The starting design is an 80-residue helical minibinder directed against a DinB-like domain-containing protein. All structures and outcomes described here come from computational prediction, and none has been measured in the laboratory.

Target sequence: MKTTPTSSRMYGFIVLYEMHTDFLLRALDGIAEKDKQKRLDTNANHIAWITGSIVQGRYFLAKSFGINLPSITDELFANNKGIVDDADYPSLEALIRDWKSISPQLQDALTQATDEKLEEKLSMPGMEITLFEMIGFTTYREANCIGQIALWRRLLGYAGMNYM

Starting binder sequence: SDDDDFTDRELLDMLREAQEILEKEMEKPGISGDSREELFNMLMFIRFLIFMLENGLLSPEEKKQVLKGVKQIIFEFENR

The predicted pose of the binder on its target:
């Protein structure tokens, strides 16, 4: 980690954030675009969906820090009627470009987040979370999704993730 | 119990309905800055809950809580 986060509470999440930024790229490395929506007769989410959802997740989290950037994922799930083959999902190349675009800016915001900012609440009737809790969940979800892509590599006949 | 009175798909549809309602409320003329911020934070939470649901990350009890809250949002904003 090159920069000490303003809040000590963010140290572990920044470490994971940096890992996930790199590991998504490694998980997608070498995967052909023609395979991005394959499901092999399962009801599992395909690679394009999984990738698009966590790319969108970073753009969404960034909005809590005043970073309002457009993404190819903005309308990806707007009228989502489930994961169906007739949905035109963005290319993996386009998703990677958006991932690379948002990731440094969001990292800076997460690194600079104060304890006061982290206690900011988002709520609905009967339910609330802090921004800190949302960051934790987003971090967990990225790890989970990268793991799903790593499994798809093997199911589709690709080499496992390259950790070099 | 046999209380399967909603599916994940039904809950997802309701969350997306609430999302649309909140987006329209934020666009109404004359909305105050404080009201817009409150709606925006609620919209962000709705979007977060959609991600959790789509990935099976909500417990049955959390799904029941979400259902109650989203029904209240829909009811309150249908001009009733």
């Amino acid at each position: 980690m090159k920069t000490t986060p303003t809040s000590s509470r963010m140290y572990g999440f920044i470490v994971l954030y940096e890992m996930h930024t790199d590991f998504l790229l490694r998980a997608l490395d070498g995967i052909a675009e023609k395979d991005k929506q394959k499901r092999l007769d399962t009801n599992a989410n395909h690679i394009a969906w999984i990738t698009g959802s966590i790319v969108q997740g970073r753009y969404f989290l960034a909005k809590s820090f005043g970073i309002n950037l457009p993404s190819i994922t903005d309308e990806l799930f707007a009228n989502n009627k489930g994961i169906v083959d007739d949905a035109d999902y963005p290319s993996l190349e386009a998703l990677i470009r958006d991932w690379k675009s948002i990731s440094p800016q969001l990292q800076d915001a997460l690194t600079q987040a104060t304890d006061e900012k982290l206690e900011e609440k988002l709520s609905m009737p009967g339910m609330e979370i802090t921004l800190f809790e949302m960051i934790g969940f987003t971090t967990y979800r990225e790890a989970n999704c990268i793991g799903q892509i790593a499994l798809w590599r093997r199911l589709l006949g690709y080499a496992g993730m390259n950790y070099m | 119990s046999d209380d399967d009175d909603f599916t994940d798909r039904e809950l997802l549809d309701m969350l997306r309905e609430a999302q649309e309602i909140l987006e329209k409320e934020m666009e109404k003329p004359g909305i105050s800055g404080d009201s817009r911020e409150e709606l925006f934070n609620m919209l962000m939470f709705i979007r977060f809950l959609i991600f959790m649901l789509e990935n099976g990350l909500l417990s049955p009890e959390e799904k029941k809580q979400v259902l109650k809250g989203v029904k209240q949002i829909i009811f309150e904003f249908e001009n009733r």

The binder sits on the target mainly through its second helix. Binder residues M44, R47, F48, F51 and M52 lie against a helical surface that includes the target's Q56, F60, M134, F137 and R141. Binder F45, I46 and L49 face an adjoining pair of target strands bearing L122, M124, M127 and I129, and the binder's third helix reaches these strands and the P125 turn between them. Each mutant is made from, and compared with, the best design so far, termed the baseline.

The first mutant combines N41T and E54D in the binder's second helix. N41 only grazes target K121 and L122, and E54 is similarly loose against W49 and N80. The modelled interaction becomes much weaker, and the mutant is discarded. No reliable pose is found. Threonine and aspartate are both poor helix formers and may unsettle this helix, but the sparse original contacts do not explain the loss.

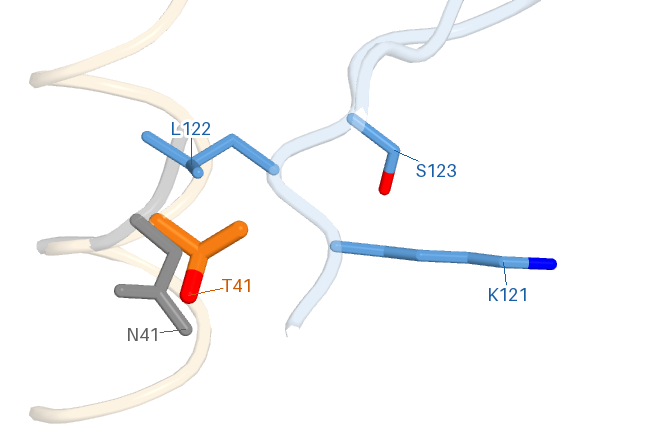
N41T near target K121, L122 and S123, with the mutant overlaid on the earlier pose; in the close-ups the old side chain is gray, the new one orange and the target blue. Dashes in these pictures mark polar contacts in a single prediction; only those that persist from model to model count as bonds in the text.

L43R is paired with Q65E. L43, in the second helix, has no consistent target contact, while Q65, in the third, rests on target M127. This pair also weakens the modelled interaction sharply and is dropped. The binder can no longer be placed with confidence. A new charge beside the hydrophobic binding face, or an acid next to M127, could be responsible, and the two cannot be separated here.

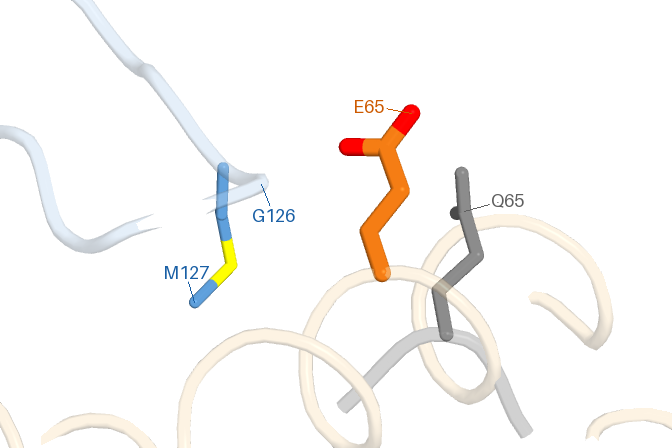
Q65E beside target G126 and M127.

G69R and I73S alter the third helix, where G69 lightly brushes target M124 and P125 and I73 lies firmly against both. The result is a far weaker modelled interaction, so the baseline stands. With no dependable pose, the cause can only be inferred: arginine may crowd a spot where glycine allows close approach, and serine removes nonpolar cover from the target's turn.

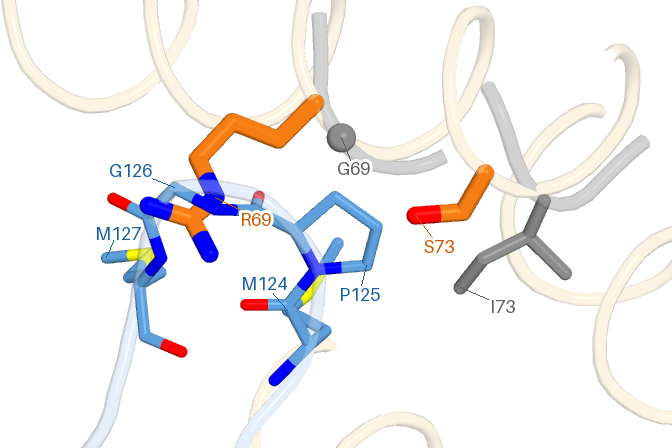
I73S and G69R near target M124, P125, G126 and M127, with the mutant overlaid on the earlier pose.

F48M is tested alone. The original ring sits in the middle of the interface, on target I129, M134 and F137. The modelled interaction weakens and the mutation is not kept. The pose becomes uncertain, suggesting that, with the neighbouring residues as they are, a slim, flexible methionine does not make up for the ring.

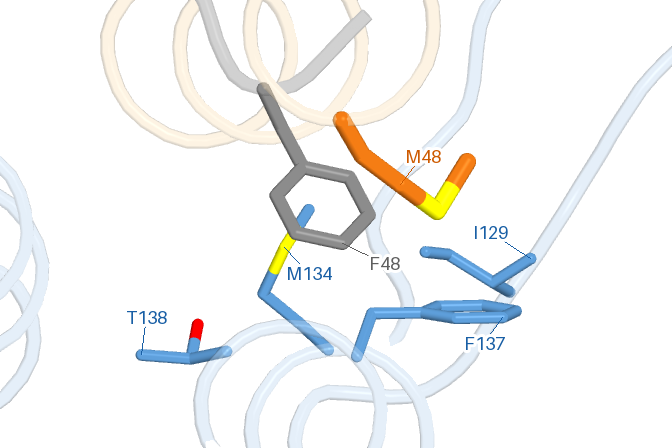
F48M among target I129, M134, F137 and T138.

Another mutant carries F51Q and I73S. Binder F51 lies on target Q56 and R141, and I73 on M124 and P125. Again the modelled interaction gets weaker, and the starting design remains the baseline. No trustworthy placement emerges. Both mutations trade a hydrophobic side chain for a polar one, which probably costs packing, though their shares are unknown.

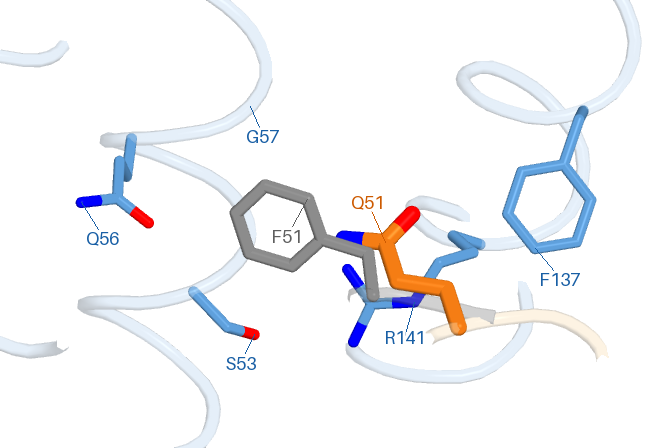
F51Q near target S53, Q56, G57, F137 and R141.

Q65K puts a positive charge on the third-helix residue that touches target M127. The modelled interaction gets stronger, and this mutant becomes the baseline. K65 still rests on M127, so the contacts do not account for the gain. The long aliphatic stem of lysine may suit a methionine neighbour, or its charge may help on a largely acidic binder.

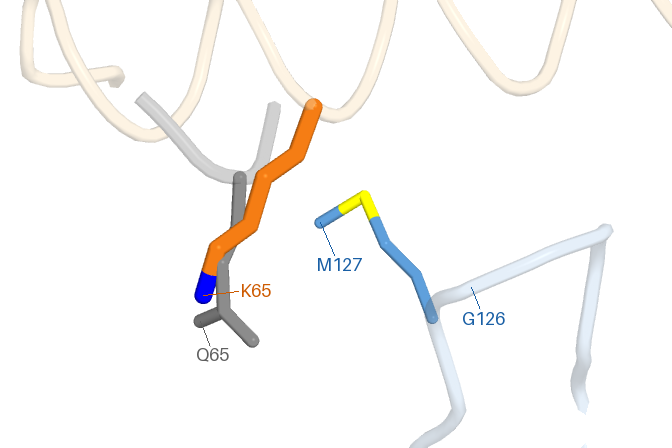
Q65K beside target G126 and M127.

F45M is combined with L57Q. Binder F45 spreads across target L122, S123, M124, M127, E128 and I129, while L57, in the loop after the second helix, touches F137 and R141. The modelled interaction is essentially unchanged, and neither mutation is adopted. M45 keeps the same partners except I129, and Q57 keeps those of leucine. Elsewhere, binder L49 gains contact with target M127 and N41 loses contact with L122. Position 45 thus appears not to require an aromatic ring.

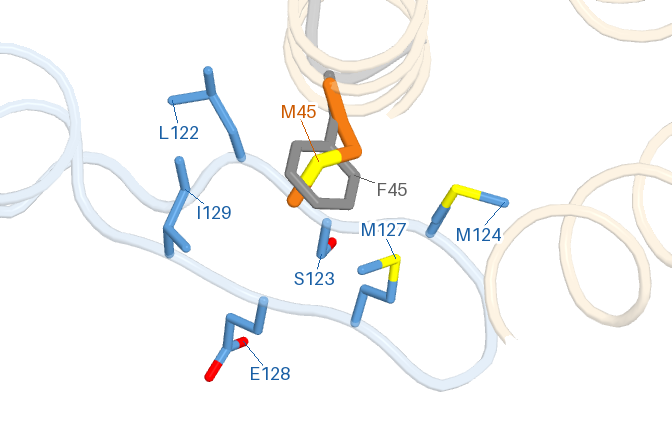
F45M against target L122, S123, M124, M127, E128 and I129.

F45W, on its own, enlarges the ring that lies across the target strands from L122 to I129. A large weakening of the modelled interaction follows, and the mutant is rejected. It has no reliable pose. Since phenylalanine and methionine are both accommodated, the likely explanation is that the indole is too bulky for this site.

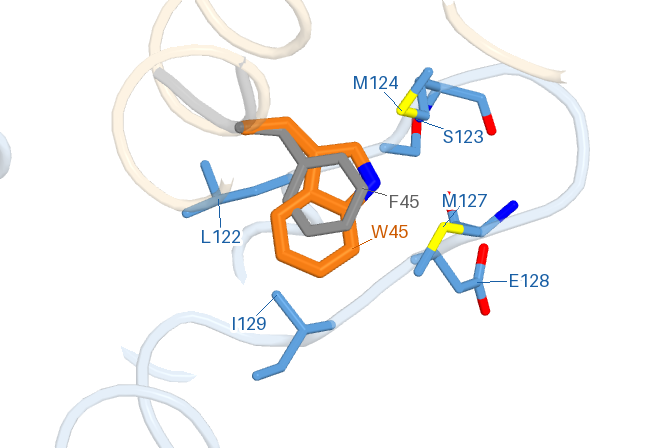
F45W against target L122, S123, M124, M127, E128 and I129, with the mutant overlaid on the earlier pose.

F45A and F51P replace two rings together: F45 on the target strands, and F51, which in the current baseline touches target Q56 and G57. The modelled interaction is far weaker, leaving the baseline as it is. The prediction settles on no clear arrangement. Alanine probably leaves the strand surface uncovered, and proline, lacking a backbone amide hydrogen, may distort the main binding helix. Either could suffice.

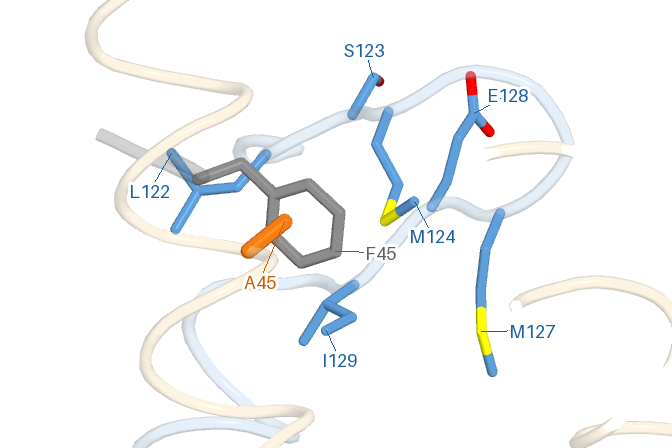
F45A facing target L122, S123, M124, M127, E128 and I129.

F48M is then paired with F51W. In the baseline, binder F48 contacts target F60, I129, M134 and F137, and F51 contacts Q56 and G57. Together the mutations strengthen the modelled interaction, and both are carried forward. M48 retains I129, M134 and F137, while W51 lies against a different set of partners: F137, Y140, R141 and N144. Binder F40 and L43 now reach target F60, and M44 exchanges S64 for L61, although L57 loses F137.

The broad indole plausibly suits the aromatic residues and arginine on this target helix, and a flexible M48 may give it room to settle there. F48M was unfavourable alone in the starting design, so its effect seems to depend on context. F51W is not tested alone, and the gain belongs to the pair.

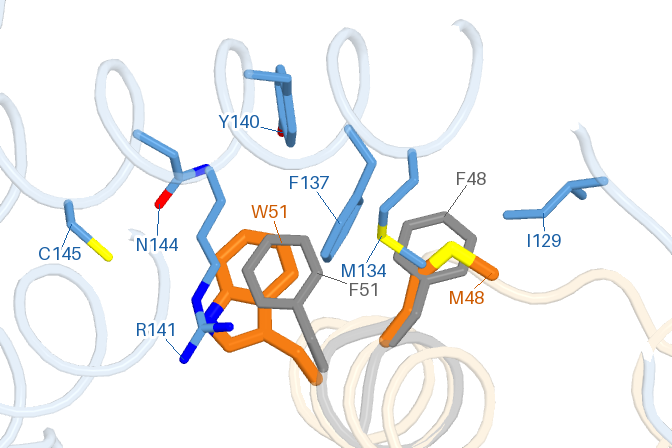
F51W and F48M among target I129, M134, F137, Y140, R141, N144 and C145, with the old binder overlaid on the new pose.

W51A and I73L change the tryptophan on target F137, Y140, R141 and N144 and the isoleucine on M124 and P125. The modelled interaction weakens greatly, and both mutations are set aside. The binder has no well-defined pose. Removing the indole is the more drastic change and the likelier cause, but a contribution from the altered branching at position 73 cannot be excluded.

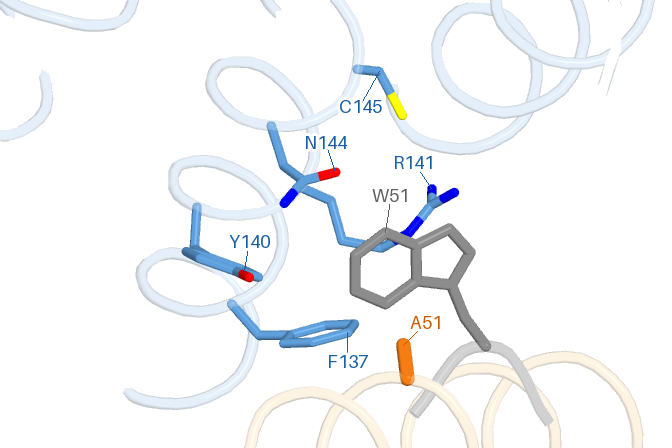
W51A facing target F137, Y140, R141, N144 and C145.

E27K is introduced with F45L. E27, in the binder's first helix, makes no lasting target contact, whereas F45 still covers the strands from L122 to I129. This mutant shows a stronger modelled interaction and takes over as the baseline. L45 holds target L122, S123, M124, M127 and I129, giving up only E128, and K27 stays clear of the target. Binder M48 gains contact with M127 as V66 loses it. The more compact leucine may let the strands close in on the second helix, though an indirect effect of the charge reversal at 27 is also possible.

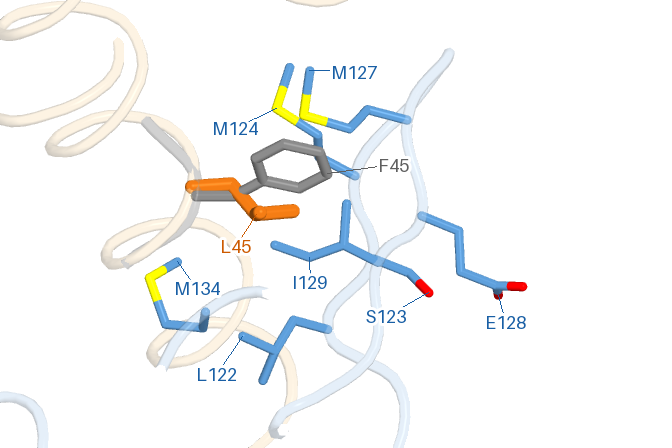
F45L against target L122, S123, M124, M127, E128, I129 and M134.

N41D places an acid at a binder position that now rests on target L122. The modelled interaction stays about level, and N41 is retained. D41 touches L122 just as asparagine does, which suggests that the contact depends more on their shared shape than on charge.

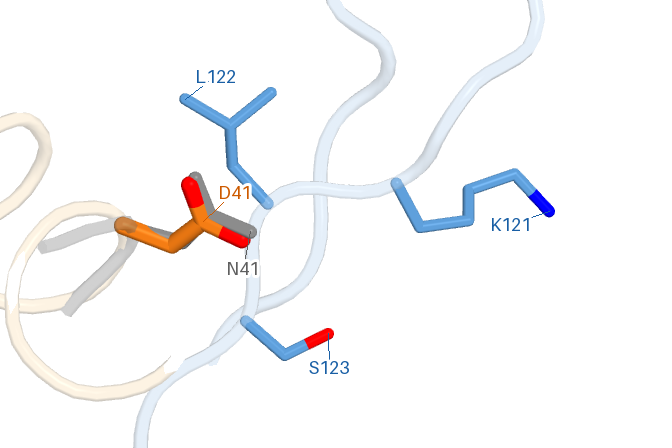
N41D beside target K121, L122 and S123.

N41D is also tried with E37K. Binder N41 touches target L122, and E37 sits near the like-charged target E120. There is no appreciable change in the modelled interaction, so the baseline is kept. D41 remains on L122, and K37 only skims K121. Removing the apparent repulsion brings no net benefit, perhaps because water screens charges at this edge or because lysine meets another like charge.

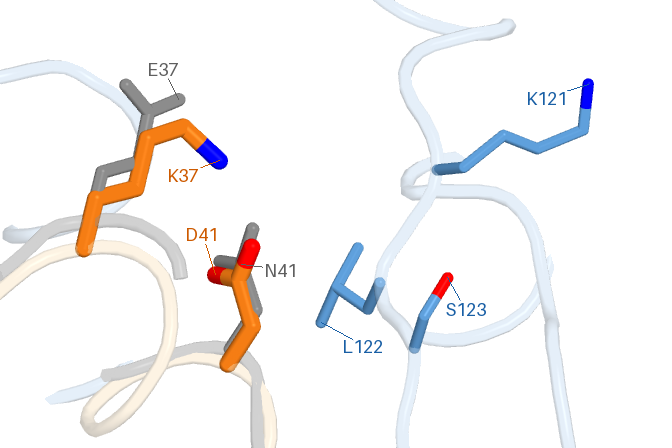
N41D and E37K near target K121, L122 and S123.

L45F and E54N are made together. Binder L45 lies on target L122, S123, M124, M127 and I129, and E54 has no persistent partner. The modelled interaction gets much weaker, and the mutant is not adopted. F45 touches the same residues as leucine, N54 meets target F77, and binder V66 regains M127. However, binder L43, M44 and M48 lose their contacts with F60, L61 and M127, respectively. The ring may push the helix out of its closer fit, but earlier baselines tolerated F45, so E54N may share the responsibility.

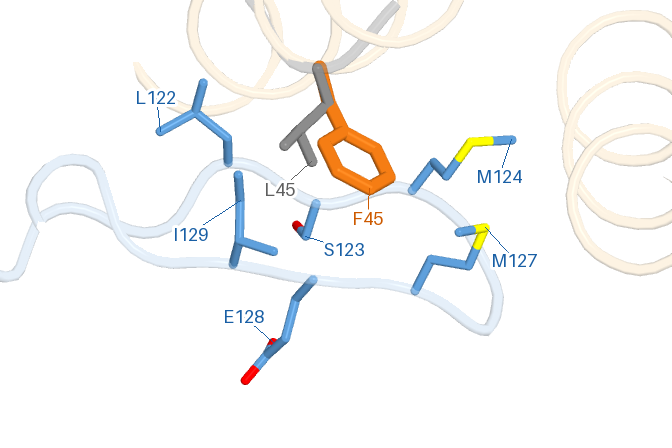
L45F against target L122, S123, M124, M127, E128 and I129, with the old binder overlaid on the new pose.

The best design overall carries E27K, F45L, F48M, F51W and Q65K. Its modelled interaction is much stronger than that of the starting design, and its interface is predicted with confidence. Alongside the hydrophobic contacts, binder R16 hydrogen-bonds to the backbone of target K81, and R47 to target Q56.

Final binder sequence: SDDDDFTDRELLDMLREAQEILEKEMKKPGISGDSREELFNMLMLIRMLIWMLENGLLSPEEKKKVLKGVKQIIFEFENR

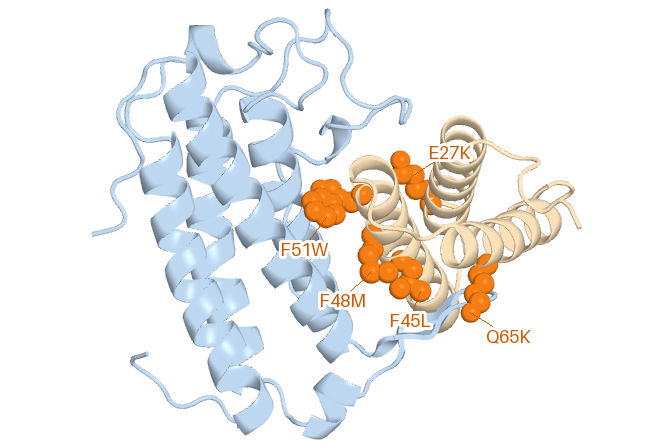
The whole final complex, with the target in pale blue, the binder in pale orange and the side chains that differ from the start as orange spheres.

For this target, the predictions favor a binder helix with a continuous, closely fitted hydrophobic face. They favor a medium-sized nonpolar residue such as leucine at binder position 45, against the target strands, and tryptophan at 51, against target F137, Y140, R141 and N144, paired with methionine at 48. Binder F40, L43 and M44 cover target F60, and I73 covers M124 and P125. Lysine is preferred to glutamine at 65 for reasons that remain unclear, while the charge changes tried at 37 and 41 make little difference.

The clearest things to avoid are tryptophan at 45 and methionine at 48 without the accompanying change at 51. Alanine at 45, alanine, glutamine or proline at 51, arginine at 43 or 69, and replacements of E54 or I73 also accompany weaker predicted binding, although each is seen only in combination with another mutation.